The target is the lactose/cellobiose-specific IIA subunit of a clostridial PTS system: MNKENLEECIFSVIGYSGMAKYYASEAIKSAKNGDFKEADEHLKKSDDEFSKAQDAEAALAKIGDKKSKECGELILIHSQDHFMGTITYRELAKEMVDMCRKYSDMEKNLVERIEKLEKEK

The starting design is a 92-residue minibinder: SKDLDKMSDDELVKLLEKYIDKLKKGKKITKKLIKELAKMLKKNKNSLFSVETIVKNAENAMFTGDFSDFKLMLEYANREDIIIIIKILKAQ

Structure prediction before any mutation:
């Protein structure tokens, strides 16, 4: 069995998951600043990185089935923590971007209504 | 320059951490640096990790500032990869 394939998959999962989470975090920052085009671009980059994390996870699962007993269990578990944590983080990041967008739309609508009322005076 | 070929693996990792921290404080961690790392790592035919895996983990560490996973990866890495990374970071 080639141990290089196991470690390669483990750190491929860690690396891509980390970058997917990074871009999700940047999407939140962009949304908080009202830049929703930039937020959507960051979410797309997060999707692209996470797709690669999923590919690495699938490859890791196939290797793990062959070496399931003890193949460096702590580092394998660590990679799964990153993968699963990134799933949750990205789901929340998408919701936060949506919330920021709804608040921005509501603010614009209210300002427009106030300005209309002030003009009728 | 230190004689990198005579250093222990632990000493190499500590030196790498020193250079990464220095570049982070100087805000010299750029896309250009990441591309240079990828270019030089591709020249190492004996690498135990794919260039893409090394670069992706380095990228994550550099952008987030959390080097724990990158250091963990280097415990499994080929000495030649570590030395290449150090030389590139030192040249900044």
């Amino acid at each position: 069995m080639n141990k290089e394939n196991l470690e390669e998959c483990i750190f491929s999962v860690i690396g891509y998951s980390g970058m997917a989470k990074y871009y999700a975090s940047e999407a939140i920052k962009s949304a908080k600043n009202g830049d929703f085009k930039e937020a959507d671009e960051h979410l797309k980059k997060s999707d692209d990185e996470f797709s690669k994390a999923q590919d690495a996870e699938a490859a890791l699962a196939k290797i793990g089935d062959k070496k399931s007993k003890e193949c460096g269990e702590l580092i394998l578990i660590h990679s799964q923590d990153h993968f699963m944590g990134t799933i949750t983080y990205r789901e929340l990041a998408k919701e936060m971007v949506d919330m920021c967008r709804k608040y921005s739309d509501m603010e614009k609508n209210l300002v427009e209504r106030i300005e209309k009322l002030e003009k009728e005076k | 320059s230190k004689d990198l070929d005579k250093m222990s693996d632990d000493e190499l990792v500590k030196l790498l951490e020193k250079y990464i921290d220095k570049l982070k404080k100087g805000k010299k961690i750029t896309k250009k640096l990441i591309k240079e790392l990828a270019k030089m790592l591709k020249k190492n035919k004996n690498s135990l990790f794919s260039v893409e895996t090394i670069v992706k983990n380095a990228e994550n560490a550099m952008f987030t500032g959390d080097f724990s996973d990158f250091k963990l990866m280097l415990e499994y890495a080929n000495r030649e990869d570590i030395i290449i990374i150090i030389k590139i970071l030192k040249a900044q």

The site is mostly helical. It includes a nonpolar and aromatic surface formed by target F11, I14, Y16, M19, Y22 and I75, with G15 and G18 leaving room for close approach. Target E7, E8, E49, H78 and H82 supply polar groups. The binder meets this site mainly through helices 3 and 4 and the loop before helix 3.

All complexes here are computed models, and the binding outcomes drawn from them are predictions rather than measurements. Each candidate is made from the current lead, the best design so far, and compared with it.

## Candidate 1

Is the T53Y+D69E variant expected to keep, gain or lose binding to the target?

Prediction: Likely to lose binding, by a large margin. In the starting design, binder T53 on helix 3 hydrogen-bonds to target E8 and lies against F11, while binder D69 on helix 4 hydrogen-bonds to target H78 and H82. The variant cannot be placed reliably, so its contacts are unknown. Tyrosine may be too bulky for the threonine's space, but neither substitution is tested alone.

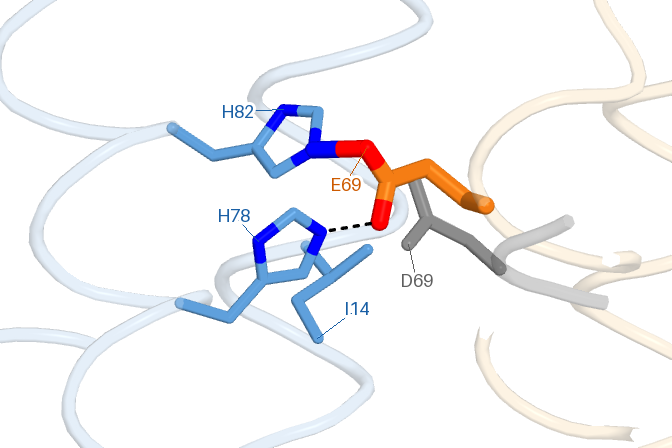
D69E beside target I14, H78 and H82, with the old side chain gray, the new one orange and target residues blue. The close-ups each come from a single predicted structure, whose polar contacts are dashed; the discussion ignores those that don't recur across predictions.

## Candidate 2

True or false: compared with the current lead, E59F+D69I changes predicted binding very little.

Prediction: False; modelled binding deteriorates sharply. Binder position 59, on helix 3, touches target M19 with either side chain. Binder I69 rests against target F11 and I14 but cannot hydrogen-bond to the histidines, which is plausibly the main cost. Binder T64 also leaves target Y22, and new hydrogen bonds from binder N60 to the target backbone do not rescue the design.

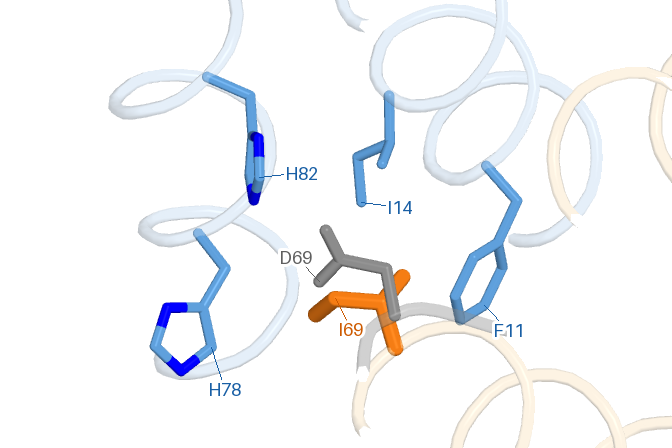
D69I with target F11, I14, H78 and H82.

## Candidate 3

How would N60V+F63L change the binder's engagement with the target?

Prediction: It strengthens computed engagement. Both helix 3 positions keep their partners: target G18 and M19 for binder V60, and target M19 and Y22 for binder L63. Binder Y76 gains contact with target I75, while binder T64 loses target Y22. Compact aliphatic side chains may suit the surface around the methionine better than a polar amide and a large ring, though their contributions cannot be separated. This becomes the current lead.

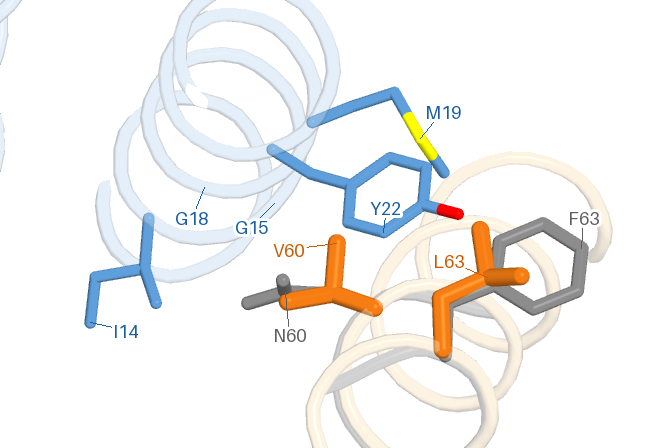
N60V+F63L with target I14, G15, G18, M19 and Y22.

## Candidate 4

Is the D69K+Y76A variant predicted to bind more tightly than the current lead?

Prediction: No, it is expected to bind far less tightly. Binder K69 still touches target I14 and H82 but loses both histidine hydrogen bonds. Further along helix 4, binder Y76 covers target E7, F11 and I75, whereas alanine only grazes F11. The loss of polar pairing and the loss of buried surface could both contribute.

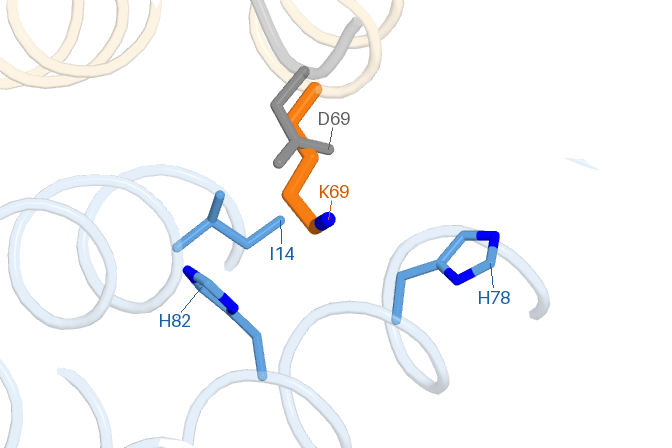
D69K with target I14, H78 and H82.

## Candidate 5

Hypothetically, would L37N+M40K make this binder worse at binding the target or better?

Prediction: Better, in the model. Both positions lie on binder helix 2 and make no lasting target contact before or after. Binder K31, on the same helix, gains a hydrogen bond to target Y23. The more polar residues might shift how the helix sits, but the contacts offer no direct explanation. Both substitutions join N60V+F63L in the current lead.

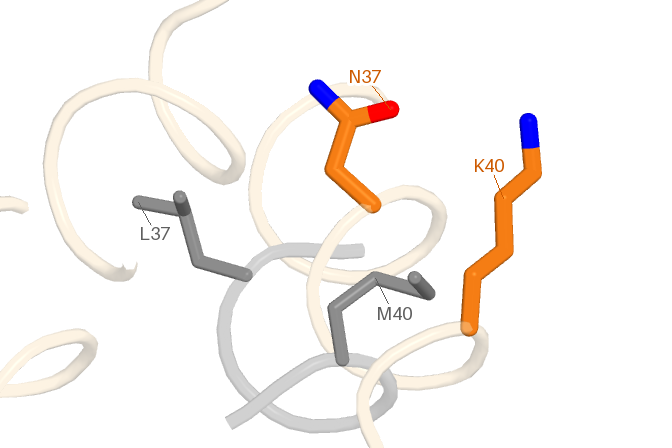
L37N+M40K, with the old binder laid onto the new pose and no target residue near enough to draw.

## Candidate 6

Which better describes the modelled F49Y+L63K variant: a stronger binder than the current lead, or a weaker one?

Prediction: A weaker one, as computed. In the binder's loop, Y49 keeps the contacts with target E7, E8 and F11. Binder K63 still meets target M19 and Y22, but brings a charge to a patch that probably prefers a nonpolar partner. Binder V60 gains target G15, while binder K31 loses its bond to target Y23 and binder Y76 slips off target F11.

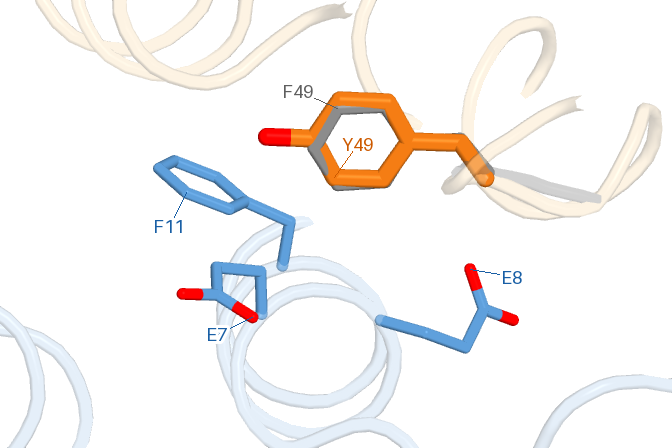
F49Y with target E7, E8 and F11.

## Candidate 7

Should the L23A+I85M variant be expected to keep, gain or lose binding?

Prediction: Likely to keep it. Binder positions 23, on helix 1, and 85, on helix 5, have no persistent contact with the target in either design. That fits a neutral result, and the substitutions are not carried forward.

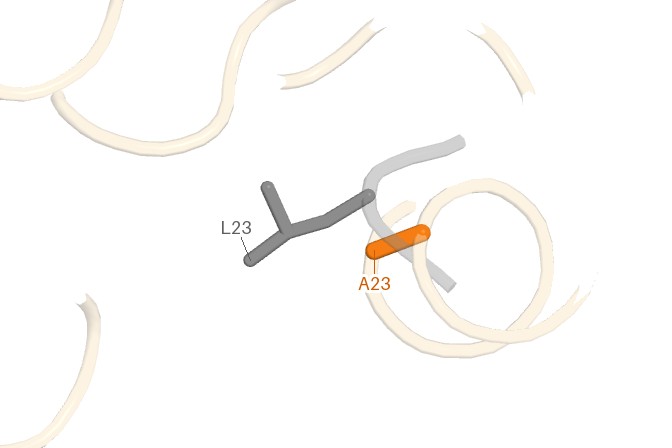
L23A, with no target residue close enough to be shown.

## Candidate 8

True or false: relative to the current lead, L48Q+F49Y makes little difference to modelled binding.

Prediction: True. Binder loop residue L48 lies against target N5 and E7 and makes a backbone hydrogen bond to N5; glutamine only brushes this region. Binder Y49 preserves the ring's contacts with target E7, E8 and F11, although binder Y76 again loses target F11. The leucine's contacts appear dispensable in this setting. The current lead stays.

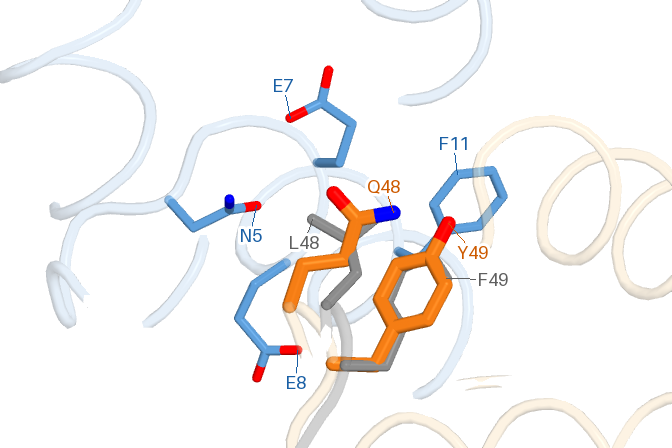
L48Q+F49Y with target N5, E7, E8 and F11.

## Candidate 9

What would K31R+E59A do to the binder's engagement with the target?

Prediction: It weakens modelled engagement. Binder R31 keeps the hydrogen bond to target Y23 and adds packing against it. Binder A59, however, scarcely reaches target M19, which the glutamate contacts. Lost cover over the methionine is a reasonable explanation, though a cost from the arginine cannot be excluded.

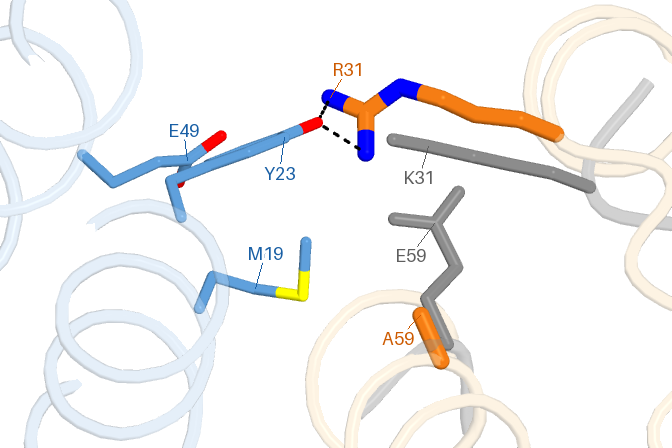
K31R+E59A with target M19, Y23 and E49.

## Candidate 10

Does the D69E+Y76L variant bind more tightly than the current lead in the model?

Prediction: No, it is expected to bind about as tightly. Binder E69 retains a carboxylate and the hydrogen bonds to target H78 and H82, unlike isoleucine or lysine. Binder L76 gives up target E7 but still covers F11 and I75. The essential chemistry seems preserved at both positions, which also casts suspicion on T53Y in candidate 1. Neither substitution is adopted.

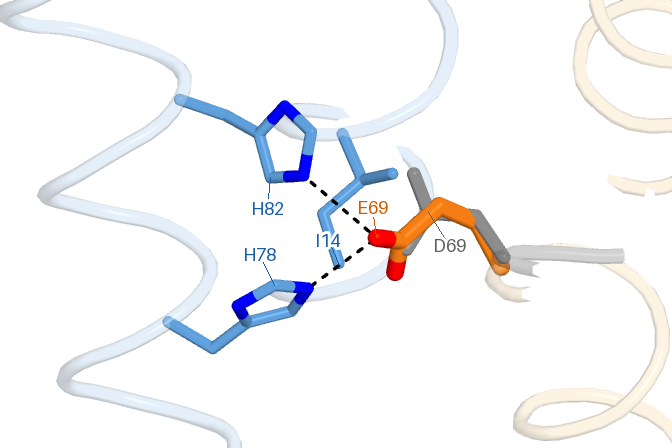
D69E with target I14, H78 and H82.

## Candidate 11

Hypothetically, would L48S+M73A leave the binder better or worse at binding?

Prediction: Much worse, as modelled. Binder S48 has no stable contact in place of the leucine's hold on target N5 and E7. On helix 4, binder A73 still touches target F11, but offers much less surface than methionine. Since candidate 8 tolerates weakened contacts at position 48, M73A is the likelier cause, although it is not isolated.

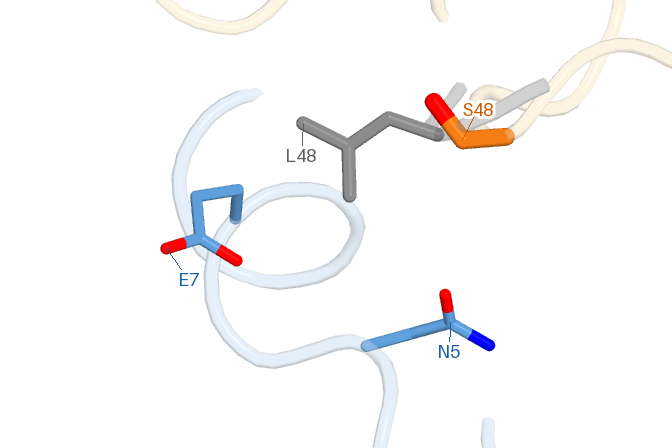
L48S with target N5 and E7.

## Candidate 12

Is S50K+N57Y expected to give a stronger binder than the current lead, or a weaker one?

Prediction: A far weaker one is expected. Binder K50 keeps the loop's backbone hydrogen bond to target E8 but loses the one made by the serine hydroxyl. On helix 3, binder Y57 still bonds to the backbone of target F11 and adds packing against F11, I14 and G15. Yet binder L48 loses its bond to target N5, and binder T53 and V60 lose target F11 and G18, respectively. The larger side chains may be prying their neighbours away.

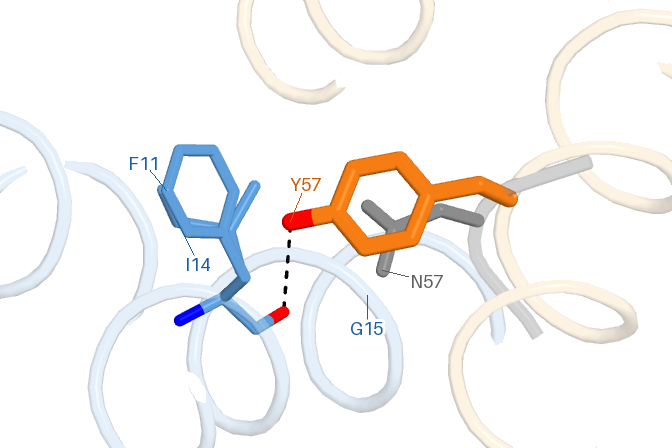
N57Y with target F11, I14 and G15.

## Candidate 13

Is the K56W+N57F variant likely to keep, gain or lose binding?

Prediction: Expected to lose binding, and heavily. In the current lead, binder K56 on helix 3 lies across target G15 and Y16 and forms a salt bridge with target E49, while binder N57 bonds to the backbone of target F11. The variant has no dependable modelled pose. Tryptophan cannot form the salt bridge and the phenylalanine side chain cannot form the hydrogen bond, so lost polarity, added bulk or both may be responsible.

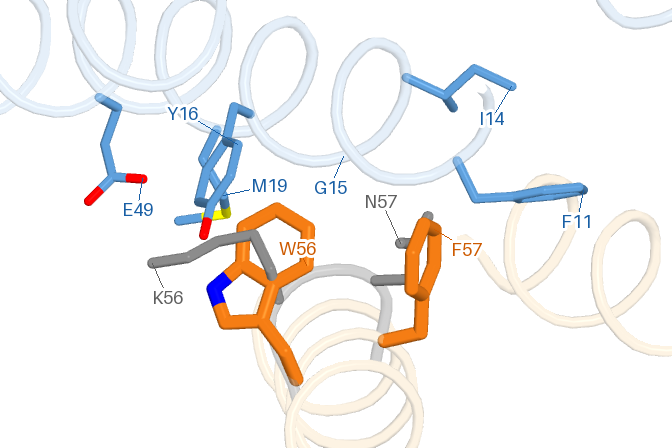
K56W+N57F with target F11, I14, G15, Y16, M19 and E49.

## Candidate 14

True or false: compared with the current lead, L48Q+F49H changes computed binding very little.

Prediction: False; predicted binding deteriorates greatly. Binder Q48 touches target E4 instead of N5 and E7. Binder H49 keeps target E7 and hydrogen-bonds to E8, but no longer covers F11. Candidate 8 differs only in having tyrosine at position 49, so histidine accounts for the gap between them. A larger, more hydrophobic ring against target F11 seems worth more than the added hydrogen bond.

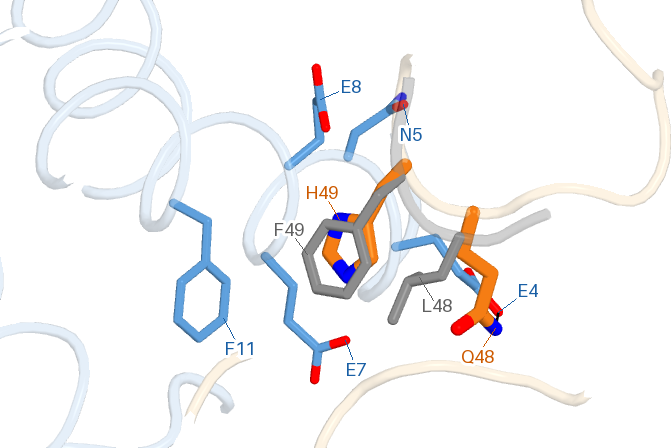
L48Q+F49H with target E4, N5, E7, E8 and F11.

## Candidate 15

How would K56E+Y76R alter engagement with the target?

Prediction: It greatly weakens computed engagement. No trustworthy pose emerges, so any explanation rests on the current lead's contacts. K56E reverses the charge facing target E49, potentially turning a salt bridge into repulsion. Y76R introduces a charge where the binder covers nonpolar target F11 and I75. Either could be costly.

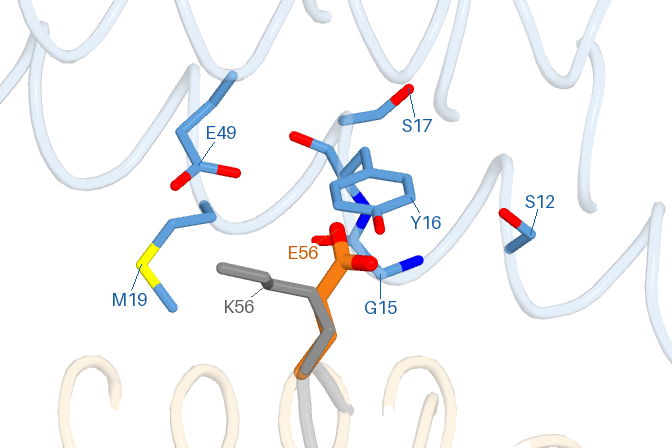
K56E, with the variant laid onto the earlier design's pose, beside target S12, G15, Y16, S17, M19 and E49.

## Candidate 16

Is the L48F+V60E variant expected to bind more tightly than the current lead?

Prediction: No, less tightly in the model. Binder F48 lies against target E4 and E7 and loses the backbone bond to N5. Binder E60 still contacts target G18 and M19, but neither offers a partner for its charge. This fits a preference for a nonpolar residue at position 60, though the loop change may share the blame.

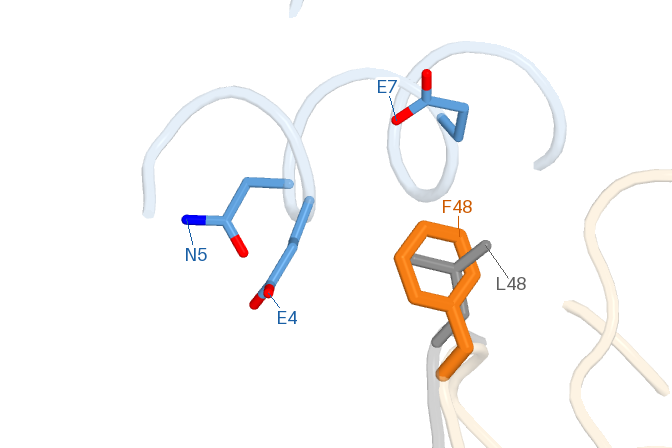
L48F with target E4, N5 and E7.

## Candidate 17

Hypothetically, would F49Y+K56R make binding worse or better?

Prediction: Neither; computed binding is about the same. Binder R56 preserves the salt bridge with target E49 and adds packing against M19 and E49, but also approaches the like charge of target K52, which may offset any gain. Binder Y49 keeps its usual partners, and binder Y76 once more loses target F11. This second neutral result with F49Y points toward L63K as the liability in candidate 6. The current lead stays.

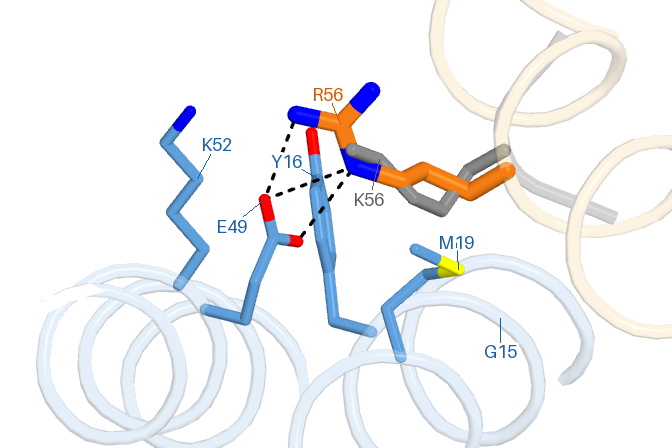
K56R with target G15, Y16, M19, E49 and K52.

## What this target wants

The best design is candidate 5, which carries L37N+M40K+N60V+F63L. It has a confidently modelled interface and is predicted to bind far better than the starting design.

Its sequence is: SKDLDKMSDDELVKLLEKYIDKLKKGKKITKKLIKENAKKLKKNKNSLFSVETIVKNAEVAMLTGDFSDFKLMLEYANREDIIIIIKILKAQ

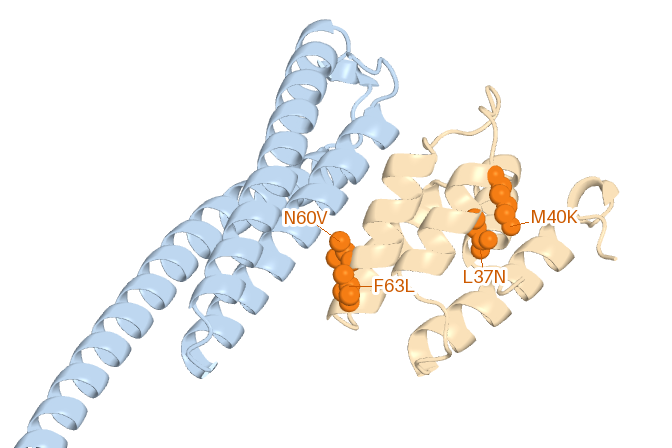
The whole final complex, with the target pale blue, the binder pale orange and side chains that differ from the start as orange spheres.

The predictions favor a hydrophobic enclosure around target F11, built from binder F49, L72, M73 and Y76. Tyrosine is tolerated at 49 and leucine at 76. Around target M19, they favor binder V60 and L63, with a side chain at 59 long enough to reach the methionine. Binder N37 and K40 help as a pair, apparently indirectly.

The favored polar contacts are a carboxylate at binder 69 for target H78 and H82, and lysine or arginine at binder 56 for target E49. The small hydroxyl side chains of binder S50 and T53 serve target E8, and binder N57 reaches the backbone of target F11.

Because the substitutions come in pairs, most cautions about single positions are inferences. On the binder, the predictions argue against bulky residues at 50, 53 and 57, histidine at 49, alanine at 59, 73 or 76, a charge at 60 or 63, and removal of the positive charge at 56 or the negative charge at 69.